A nanobody against a fluoroacetyl-CoA-specific thioesterase-like protein

The target was a fluoroacetyl-CoA-specific thioesterase-like domain-containing protein from Candidatus Thermoplasmatota.

Target sequence: MLEPGLECEDEFLVTEKHAVDFMGGPGVLSTPSMISMMEEVAWACVEDKLPEGQTTVGVYVCVEHRKPALVGSTVRVKARLTEVQGRLLTFHVEVRLGEDIVGVGEHRRFVIDKDRFLASLR

Starting nanobody, numbered sequentially along the chain: QVQLQESGGGLVQPGGSLRLSCAASGLTSSYIVLGWFRQAPGKEREFVAMIRRYGGRTDYADSVKGRFTISRDNGKNTVYLQMDSLKPEDTAVYYCAAGRLGKLPATSEERYDSWGQGTQVTVSS

This is the structural model for those sequences.
């Protein structure tokens, strides 16, 4: 059963594919890539705890990108389930580089039935 | 129970190419990193490449960057390692591995909790 308090984390190497360097300096982690990392950890955190045939889809993201993370550095990404309201799951998400908070915010995912969802797409 | 089976190894000349495959069975969606490691005779097993199932992010050991490409087949739970411009120093047993969420880097072999038996790649003239 999914209960508030569940916390998961992972580490990600920042690569050129997920960086921006338009100012001519070294590449730094882009906001979209930071959000993608947050989503991945939140998704994985609950995926094996769902009944067979179910998964989650993202429905909300509100985060602050506070500090840069250079290409070549490794960031730590945490997702903590803070609330369960029926099928709606709310996570606190955070990305750190050492002691620094690179980004932080809230992410929500909705539990769906895979077959039903795919059928609705036609 | 997760089972990983490598294939595609063999003997090849320097500058040649091989494509390794890793078929996975019993792999639940909680396994989020898939990787290749290799072990040459008398050496420790070393990281080669990894791919994340969500979003497809990849990483490579410096010694293979630009020559090797890791990929996956979304529908078959199969991971590939395309190895181009092979060198004698690439000679090793190549292992496929799968891991879950964890605090260890995906380049660390301890991050992975399921391993294949390995396939031999030999690069010689």
């Amino acid at each position: 059963m999914l209960e508030p308090g569940l916390e998961c984390e992972d580490e990600f190497l920042v690569t050129e594919k997920h960086a921006v360097d338009f100012m001519g300096g070294p590449g730094v982690l882009s906001t979209p890539s930071m959000i993608s990392m947050m989503e991945e950890v939140a998704w994985a955190c609950v995926e094996d705890k769902l009944p067979e045939g179910q998964t989650t889809v993202g429905v909300y993201v509100c985060v602050e990108h506070r500090k840069p993370a250079l290409v070549g550095s490794t960031v730590r990404v945490k997702a903590r389930l803070t609330e369960v309201q029926g099928r709606l799951l709310t996570f606190h998400v955070e990305v750190r580089l050492g002691e620094d908070i690179v980004g932080v915010g809230e992410h929500r995912r909705f539990v769906i039935d895979k077959d039903r969802f795919l059928a609705s797409l036609r | 129970q997760v089972q990983l089976q490598e294939s595609g190894g063999g003997l090849v000349q320097p500058g040649g190419s091989l494509r390794l495959s890793c078929a996975a069975s019993g792999l639940t969606s909680s396994y989020i990193v898939l990787g290749w490691f290799r072990q040459a005779p008398g050496k420790e097993r070393e990281f080669v490449a990894m791919i994340r199932r969500y979003g497809g992010r990849t990483d490579y050991a410096d010694s293979v960057k630009g020559r090797f490409t890791i990929s996956r087949d979304n529908g078959k739970n199969t991971v590939y390692l395309q190895m181009d411009s092979l060198k004698p120093e690439d000679t090793a047993v190549y292992y496929c591995a799968a891991g879950r969420l964890g605090k260890l880097p995906a380049t660390s072999e301890e991050r992975y909790d399921s391993w294949g038996q390995g396939t031999q790649v030999t690069v010689s003239s």

Every structure here was computed, and every binding outcome was judged from those predicted interfaces rather than measured.

1. The first round changed two binder residues, serine 30 to aspartate in CDR1 and leucine 104 to asparagine in CDR3. Ser30 had rested against target Asp48, while Leu104 only grazed target Glu11. The pair was predicted to be deleterious, and the starting design remained the baseline. Asn104 stayed just as peripheral, but Asp30 put a carboxylate beside that of Asp48. Charge repulsion was the likely cost, although neither swap was tried alone.

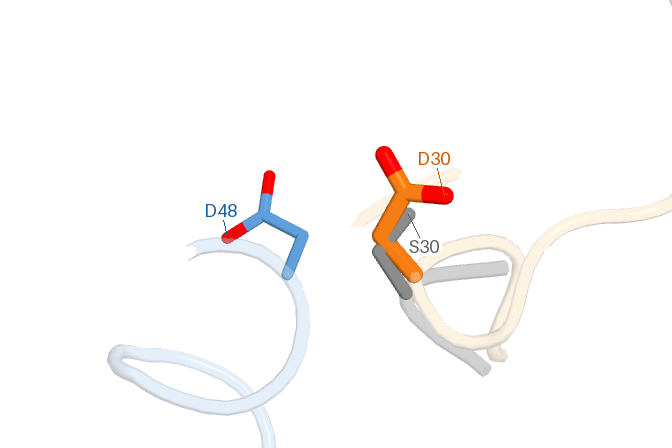
Serine 30 to aspartate beside target Asp48, with the old side chain in gray, the new one in orange and target residues in blue. Here and below, any dashes link polar atoms that lie close in one sampled model; a bond that most other predictions lack is treated as absent in the text.

2. Binder Ser29, in CDR1, lay against target Glu47, and this round changed serine 29 to valine. Predicted affinity was far lower, and the swap was dropped. The variant had no reliable docked position, so its contacts could not be read. A branched, nonpolar side chain may have been a poor neighbor for this acidic patch.

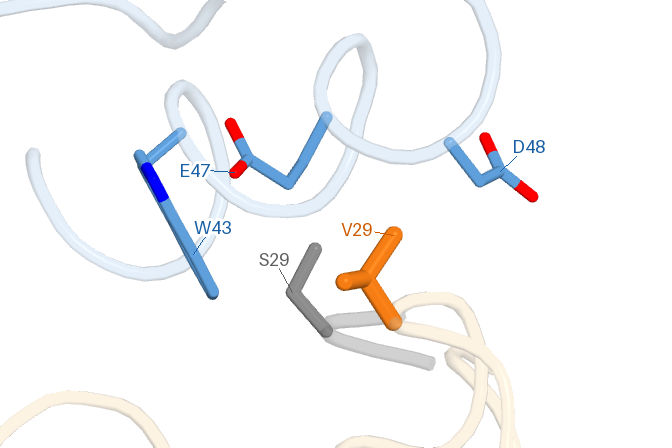
Serine 29 to valine, with target Trp43, Glu47 and Asp48.

3. In CDR2, the swap was tyrosine 54 to phenylalanine. The tyrosine had hydrogen-bonded to target Glu39 and packed against Glu39, Glu40 and Trp43. The change was predicted to be neutral, so the baseline kept its tyrosine. Phe54 gave up the hydrogen bond but preserved the packing, and binder Arg57 lost touch with target Met37. The ring apparently mattered more than its hydroxyl.

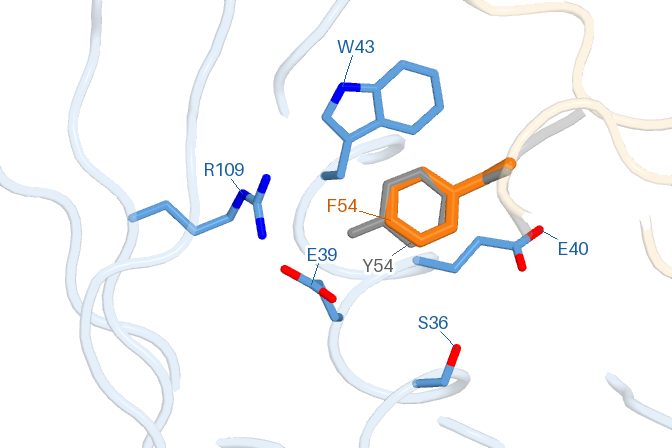
Tyrosine 54 to phenylalanine among target Ser36, Glu39, Glu40, Trp43 and Arg109.

4. Next came serine 29 to arginine, again replacing the small binder residue that sat on target Glu47. This variant was predicted to bind better and became the baseline. Arg29 hydrogen-bonded to the backbone of target Glu47, Leu50 and Gln54 and lay along Glu47 and Asp48, while binder Arg57 slipped off target Met37. Arginine probably suited the site because it could reach backbone carbonyls at the end of the helix and beyond, bringing positive charge into acidic surroundings.

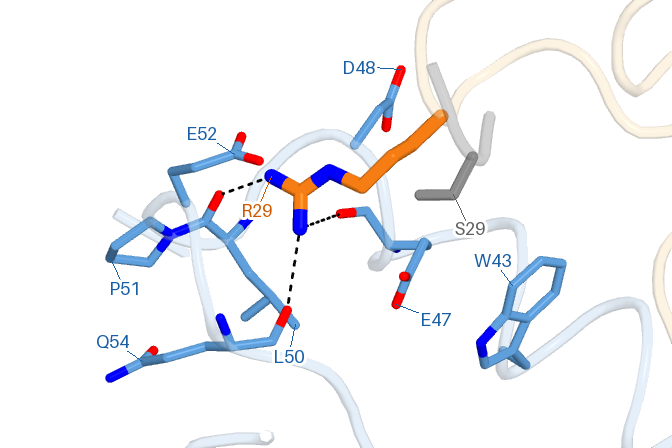
Serine 29 to arginine, with target Glu47, Asp48, Leu50, Gln54 and their neighbors.

5. The CDR3 swap leucine 101 to lysine replaced a side chain nestled against target Cys8, Asp10 and Ala44. The predicted effect was strongly negative, and Leu101 stayed. No dependable binding geometry emerged. Despite the nearby aspartate, this spot between a strand and a helix seemed to need nonpolar bulk, and partly burying a charged amine there would be costly.

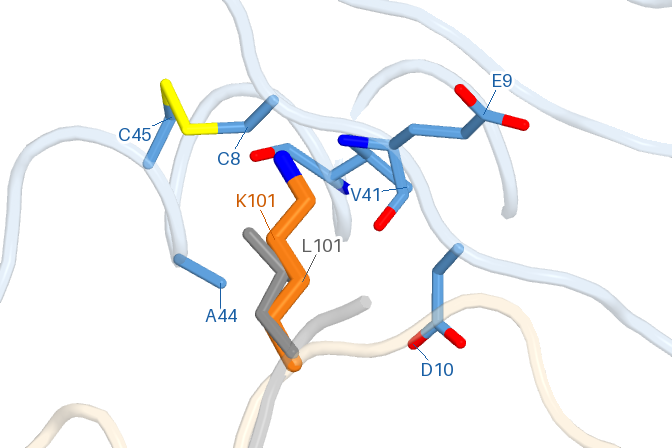
Leucine 101 to lysine, overlaid on the earlier design's pose, near target Cys8, Asp10, Val41, Ala44 and Cys45.

6. This round combined arginine 29 to histidine with arginine 52 to leucine. Binder Arg29 had held the target backbone at Glu47, Leu50 and Gln54. Arg52, in CDR2, had formed salt bridges with target Asp10 and Glu40 and leaned on Phe12. The variant was predicted to bind much worse and was discarded. It could not be placed on the target with confidence. Histidine lacks arginine's reach and leucine cannot form salt bridges, so either swap could have been responsible.

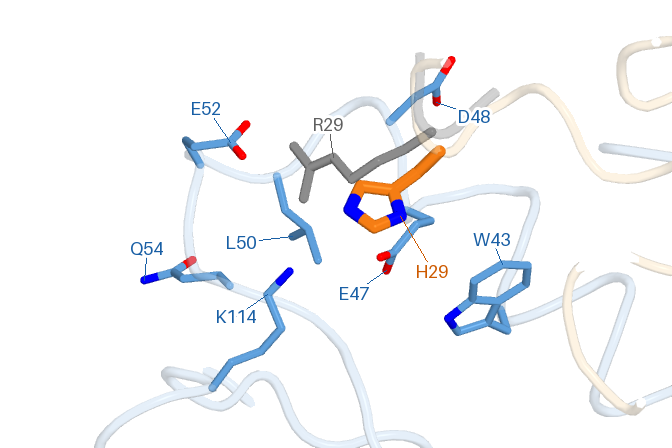
Arginine 29 to histidine, overlaid on the earlier design's pose, near target Glu47, Asp48, Leu50 and Gln54.

7. Binder Pro105, in CDR3, only brushed target Glu11, and the swap here was proline 105 to leucine. It was predicted to be beneficial and was carried forward. Leu105 settled against target Glu11, Phe12, Leu13 and Thr74, and binder Ile32 picked up contact with target Trp43. The longer hydrophobic side chain probably covered a patch of strand surface that the proline ring could not reach.

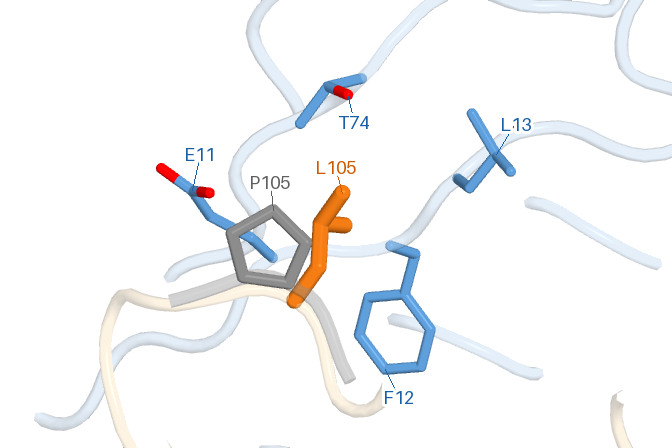
Proline 105 to leucine, with target Glu11, Phe12, Leu13 and Thr74.

8. In the same loop, lysine 103 to leucine replaced a binder residue lying against target Glu9. Predicted affinity was lower, so the lysine was retained. Leu103 still touched Glu9 and added target Arg76, and binder Arg52 gained a hydrogen bond to the backbone of target Glu11. These contacts did not explain the decline. Losing a positive charge near an acidic strand was one possible cause.

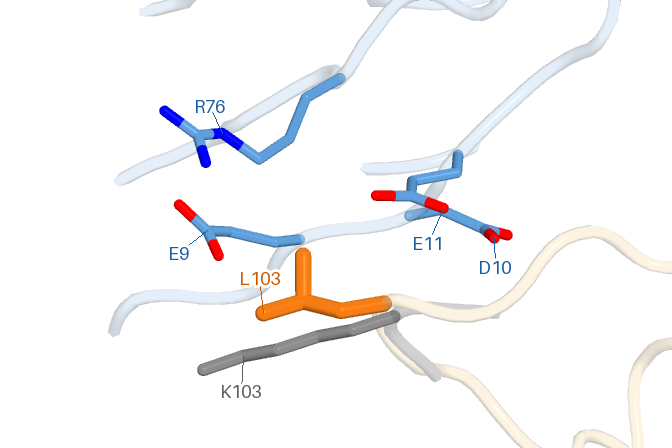
Lysine 103 to leucine near target Glu9, Asp10, Glu11 and Arg76.

9. Three binder swaps came together: arginine 52 to asparagine, tyrosine 54 to phenylalanine and leucine 101 to aspartate. Arg52 had bridged target Asp10 and Glu40, Tyr54 by now hydrogen-bonded to target Arg109 as well as Glu39, and Leu101 sat on target Cys8, Asp10 and Ala44. The combination was predicted to be strongly deleterious, and the baseline stood. No trustworthy complex was obtained. Since Phe54 alone had been neutral earlier, suspicion fell on the lost salt bridges and on a carboxylate placed in a largely nonpolar site beside Asp10.

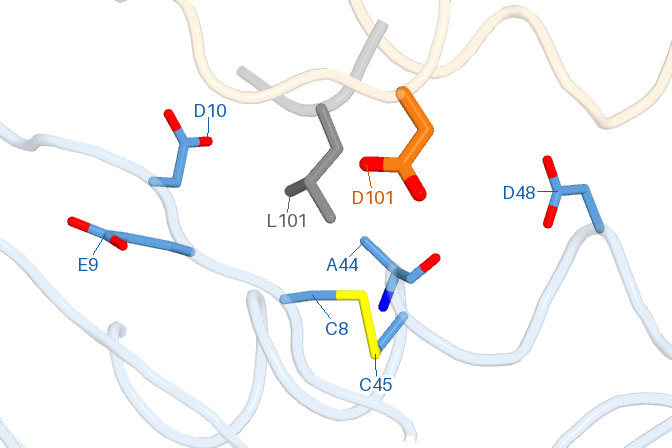
Leucine 101 to aspartate among target Cys8, Asp10, Ala44, Cys45 and Asp48.

10. This round made the binder swaps tyrosine 31 to isoleucine, isoleucine 32 to valine and leucine 104 to glycine. In CDR1, Tyr31 had no consistent partner and Ile32 packed against target Trp43 and Ala44, while Leu104 skimmed target Asp10 and Glu11. Predicted affinity was higher, and all three entered the baseline. Gly104 made a backbone hydrogen bond to Glu11, whereas Ile31 only grazed Trp43 and Val32 lightly touched target Asp10, Glu40 and Ala44. Binder Arg29 lost its packing against target Glu47, as did Leu105 against target Glu11 and Phe12. Glycine may have let CDR3 approach the strand more closely, but the gain could not be assigned to one swap.

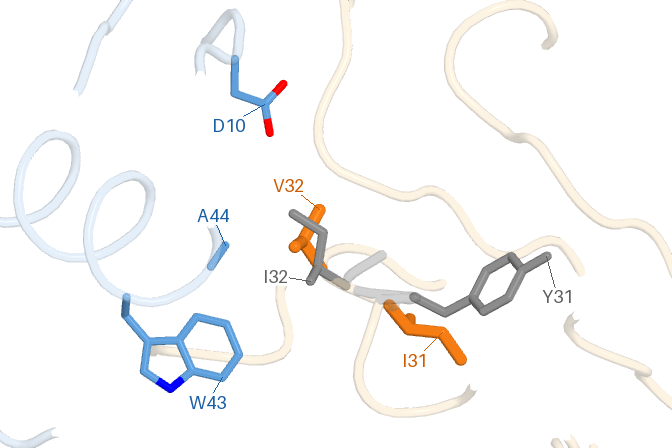
Isoleucine 32 to valine and tyrosine 31 to isoleucine, with target Asp10, Trp43 and Ala44.

11. The swap arginine 29 to asparagine replaced a binder side chain that now hydrogen-bonded to the backbone of target Glu47 and Leu50 and formed a salt bridge with Glu52. The predicted effect was negative, and Arg29 was kept. Asn29 retained only packing against target Asp48. Polarity alone seemed insufficient, since the short, neutral amide could neither reach the backbone sites nor pair with the glutamate.

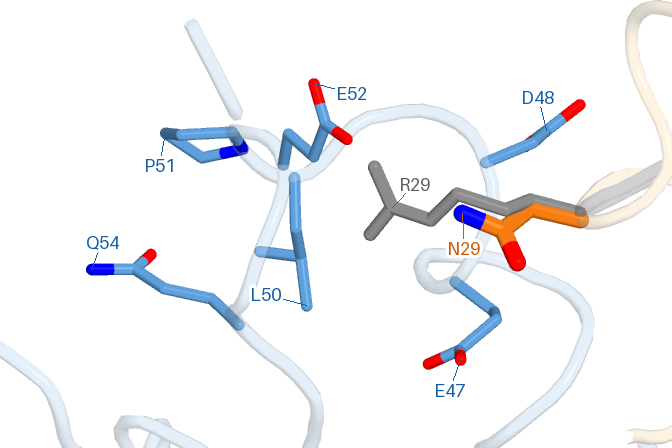
Arginine 29 to asparagine near target Glu47, Asp48, Leu50 and Glu52.

12. Arginine 29 to leucine was paired with tyrosine 54 to valine. Binder Arg29 had engaged target Glu47, Leu50 and Glu52, and Tyr54 had covered target Glu39, Glu40 and Trp43 while hydrogen-bonding to Glu39 and Arg109. Much worse binding was predicted, and neither swap survived. The variant found no convincing placement. Removing both a polar anchor and an aromatic ring plausibly accounted for this, though their shares were unknown.

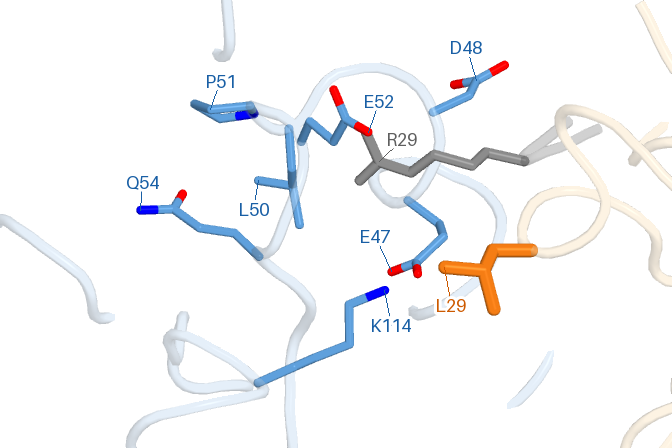
Arginine 29 to leucine near target Glu47, Asp48, Leu50 and Glu52.

13. Binder Leu105 lay on target Leu13 and Thr74 when leucine 105 to aspartate was tried. The variant was predicted to bind worse, leaving the baseline unchanged. Asp105 still met Leu13 but no longer reached Thr74. As with the earlier proline, a shorter side chain apparently covered this patch less well, and a carboxylate was a poor match for the target's leucine.

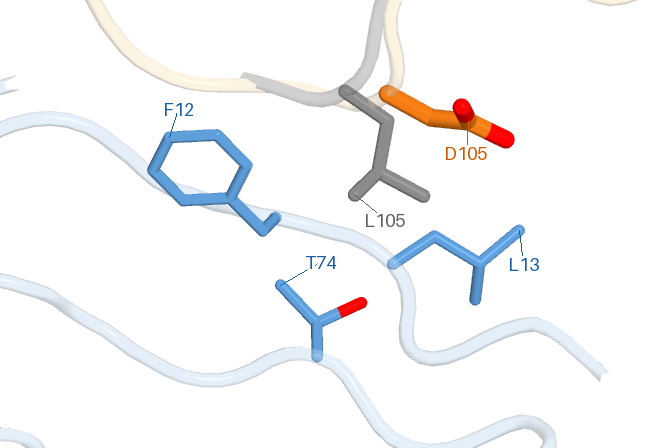
Leucine 105 to aspartate, with target Phe12, Leu13 and Thr74.

14. Neither binder residue in this round, leucine 34 to serine in CDR1 and glycine 55 to arginine in CDR2, had been in steady contact with the target. Together the swaps were predicted to be beneficial, and both joined the baseline. Ser34 remained out of contact and Arg55 just reached target Ser36, too little to explain the gain. Extra positive charge facing an acidic surface, or a shift in how the loops were supported, may have contributed.

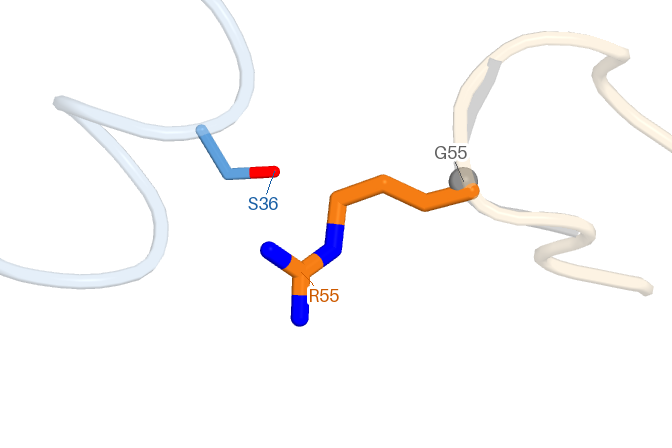
Glycine 55 to arginine near target Ser36.

15. This round joined tyrosine 54 to isoleucine with leucine 101 to serine. Binder Tyr54 had hydrogen-bonded to target Glu39 and Arg109 and packed on Glu39, Glu40 and Trp43, while Leu101 fitted against target Cys8, Asp10, Val41 and Ala44. Predicted affinity was far lower, and the baseline was kept. Ile54 still touched Glu40 and Trp43 but made no hydrogen bonds, and Ser101 only skimmed target Glu9, Asp10 and Ala44. Binder Arg53 also lost a salt bridge to target Glu47. New hydrogen bonds from binder Arg29 and Gly102 to the backbone of target Gln54 and Glu9, respectively, apparently could not offset these losses.

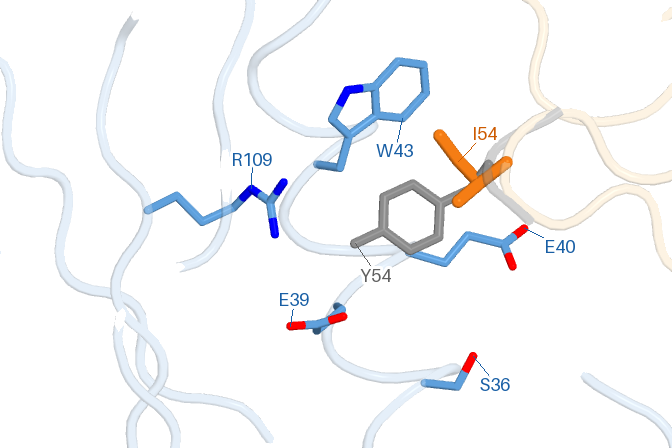
Tyrosine 54 to isoleucine among target Ser36, Glu39, Glu40, Trp43 and Arg109.

The best design was the baseline from round 14, which was predicted to bind far better than the start and had a confidently modelled interface. It differed from the starting nanobody by Arg29, Ile31, Val32, Ser34, Arg55, Gly104 and Leu105.

Final sequence: QVQLQESGGGLVQPGGSLRLSCAASGLTRSIVVSGWFRQAPGKEREFVAMIRRYRGRTDYADSVKGRFTISRDNGKNTVYLQMDSLKPEDTAVYYCAAGRLGKGLATSEERYDSWGQGTQVTVSS

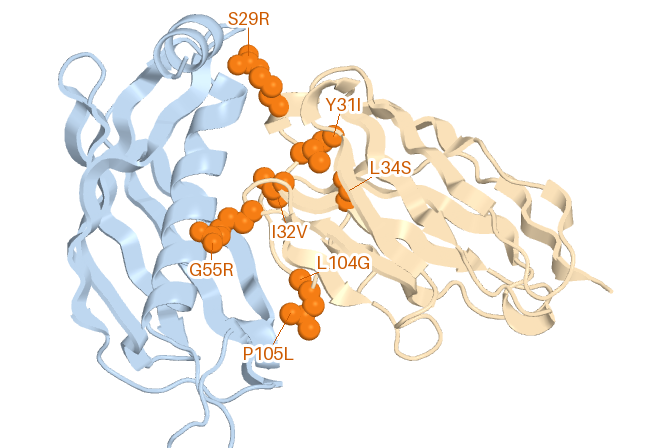
The final complex, with the target in pale blue, the binder in pale orange and side chains that differ from the start as orange spheres.

Overall, the predictions favored a binder that met this acidic surface with long, positively charged side chains and filled its few nonpolar patches. The clearest case was binder Arg29, reaching the target backbone at Glu47, Leu50 and Pro51 and pairing with Glu52. Binder Arg52 bridged target Asp10 and Glu40, Arg53 paired with Glu47 and Arg111 with Asp10, though none of these three was tested alone. Lysine was preferred to leucine at binder position 103.

For packing, the models favored an aromatic ring at binder position 54 over target Glu40 and Trp43, with the hydroxyl optional. They also favored leucine at 101 against target Cys8, Val41 and Ala44, and leucine at 105 against target Leu13 and Thr74. Glycine at 104, with its backbone bond to target Glu11, belonged to a favorable combination. The clearest things to avoid were valine or asparagine at 29, lysine at 101 and aspartate at 105. Combined swaps also argued, less directly, against an acid beside target Asp48, a small or acidic residue at 101, and the loss of Arg52 or the ring at 54.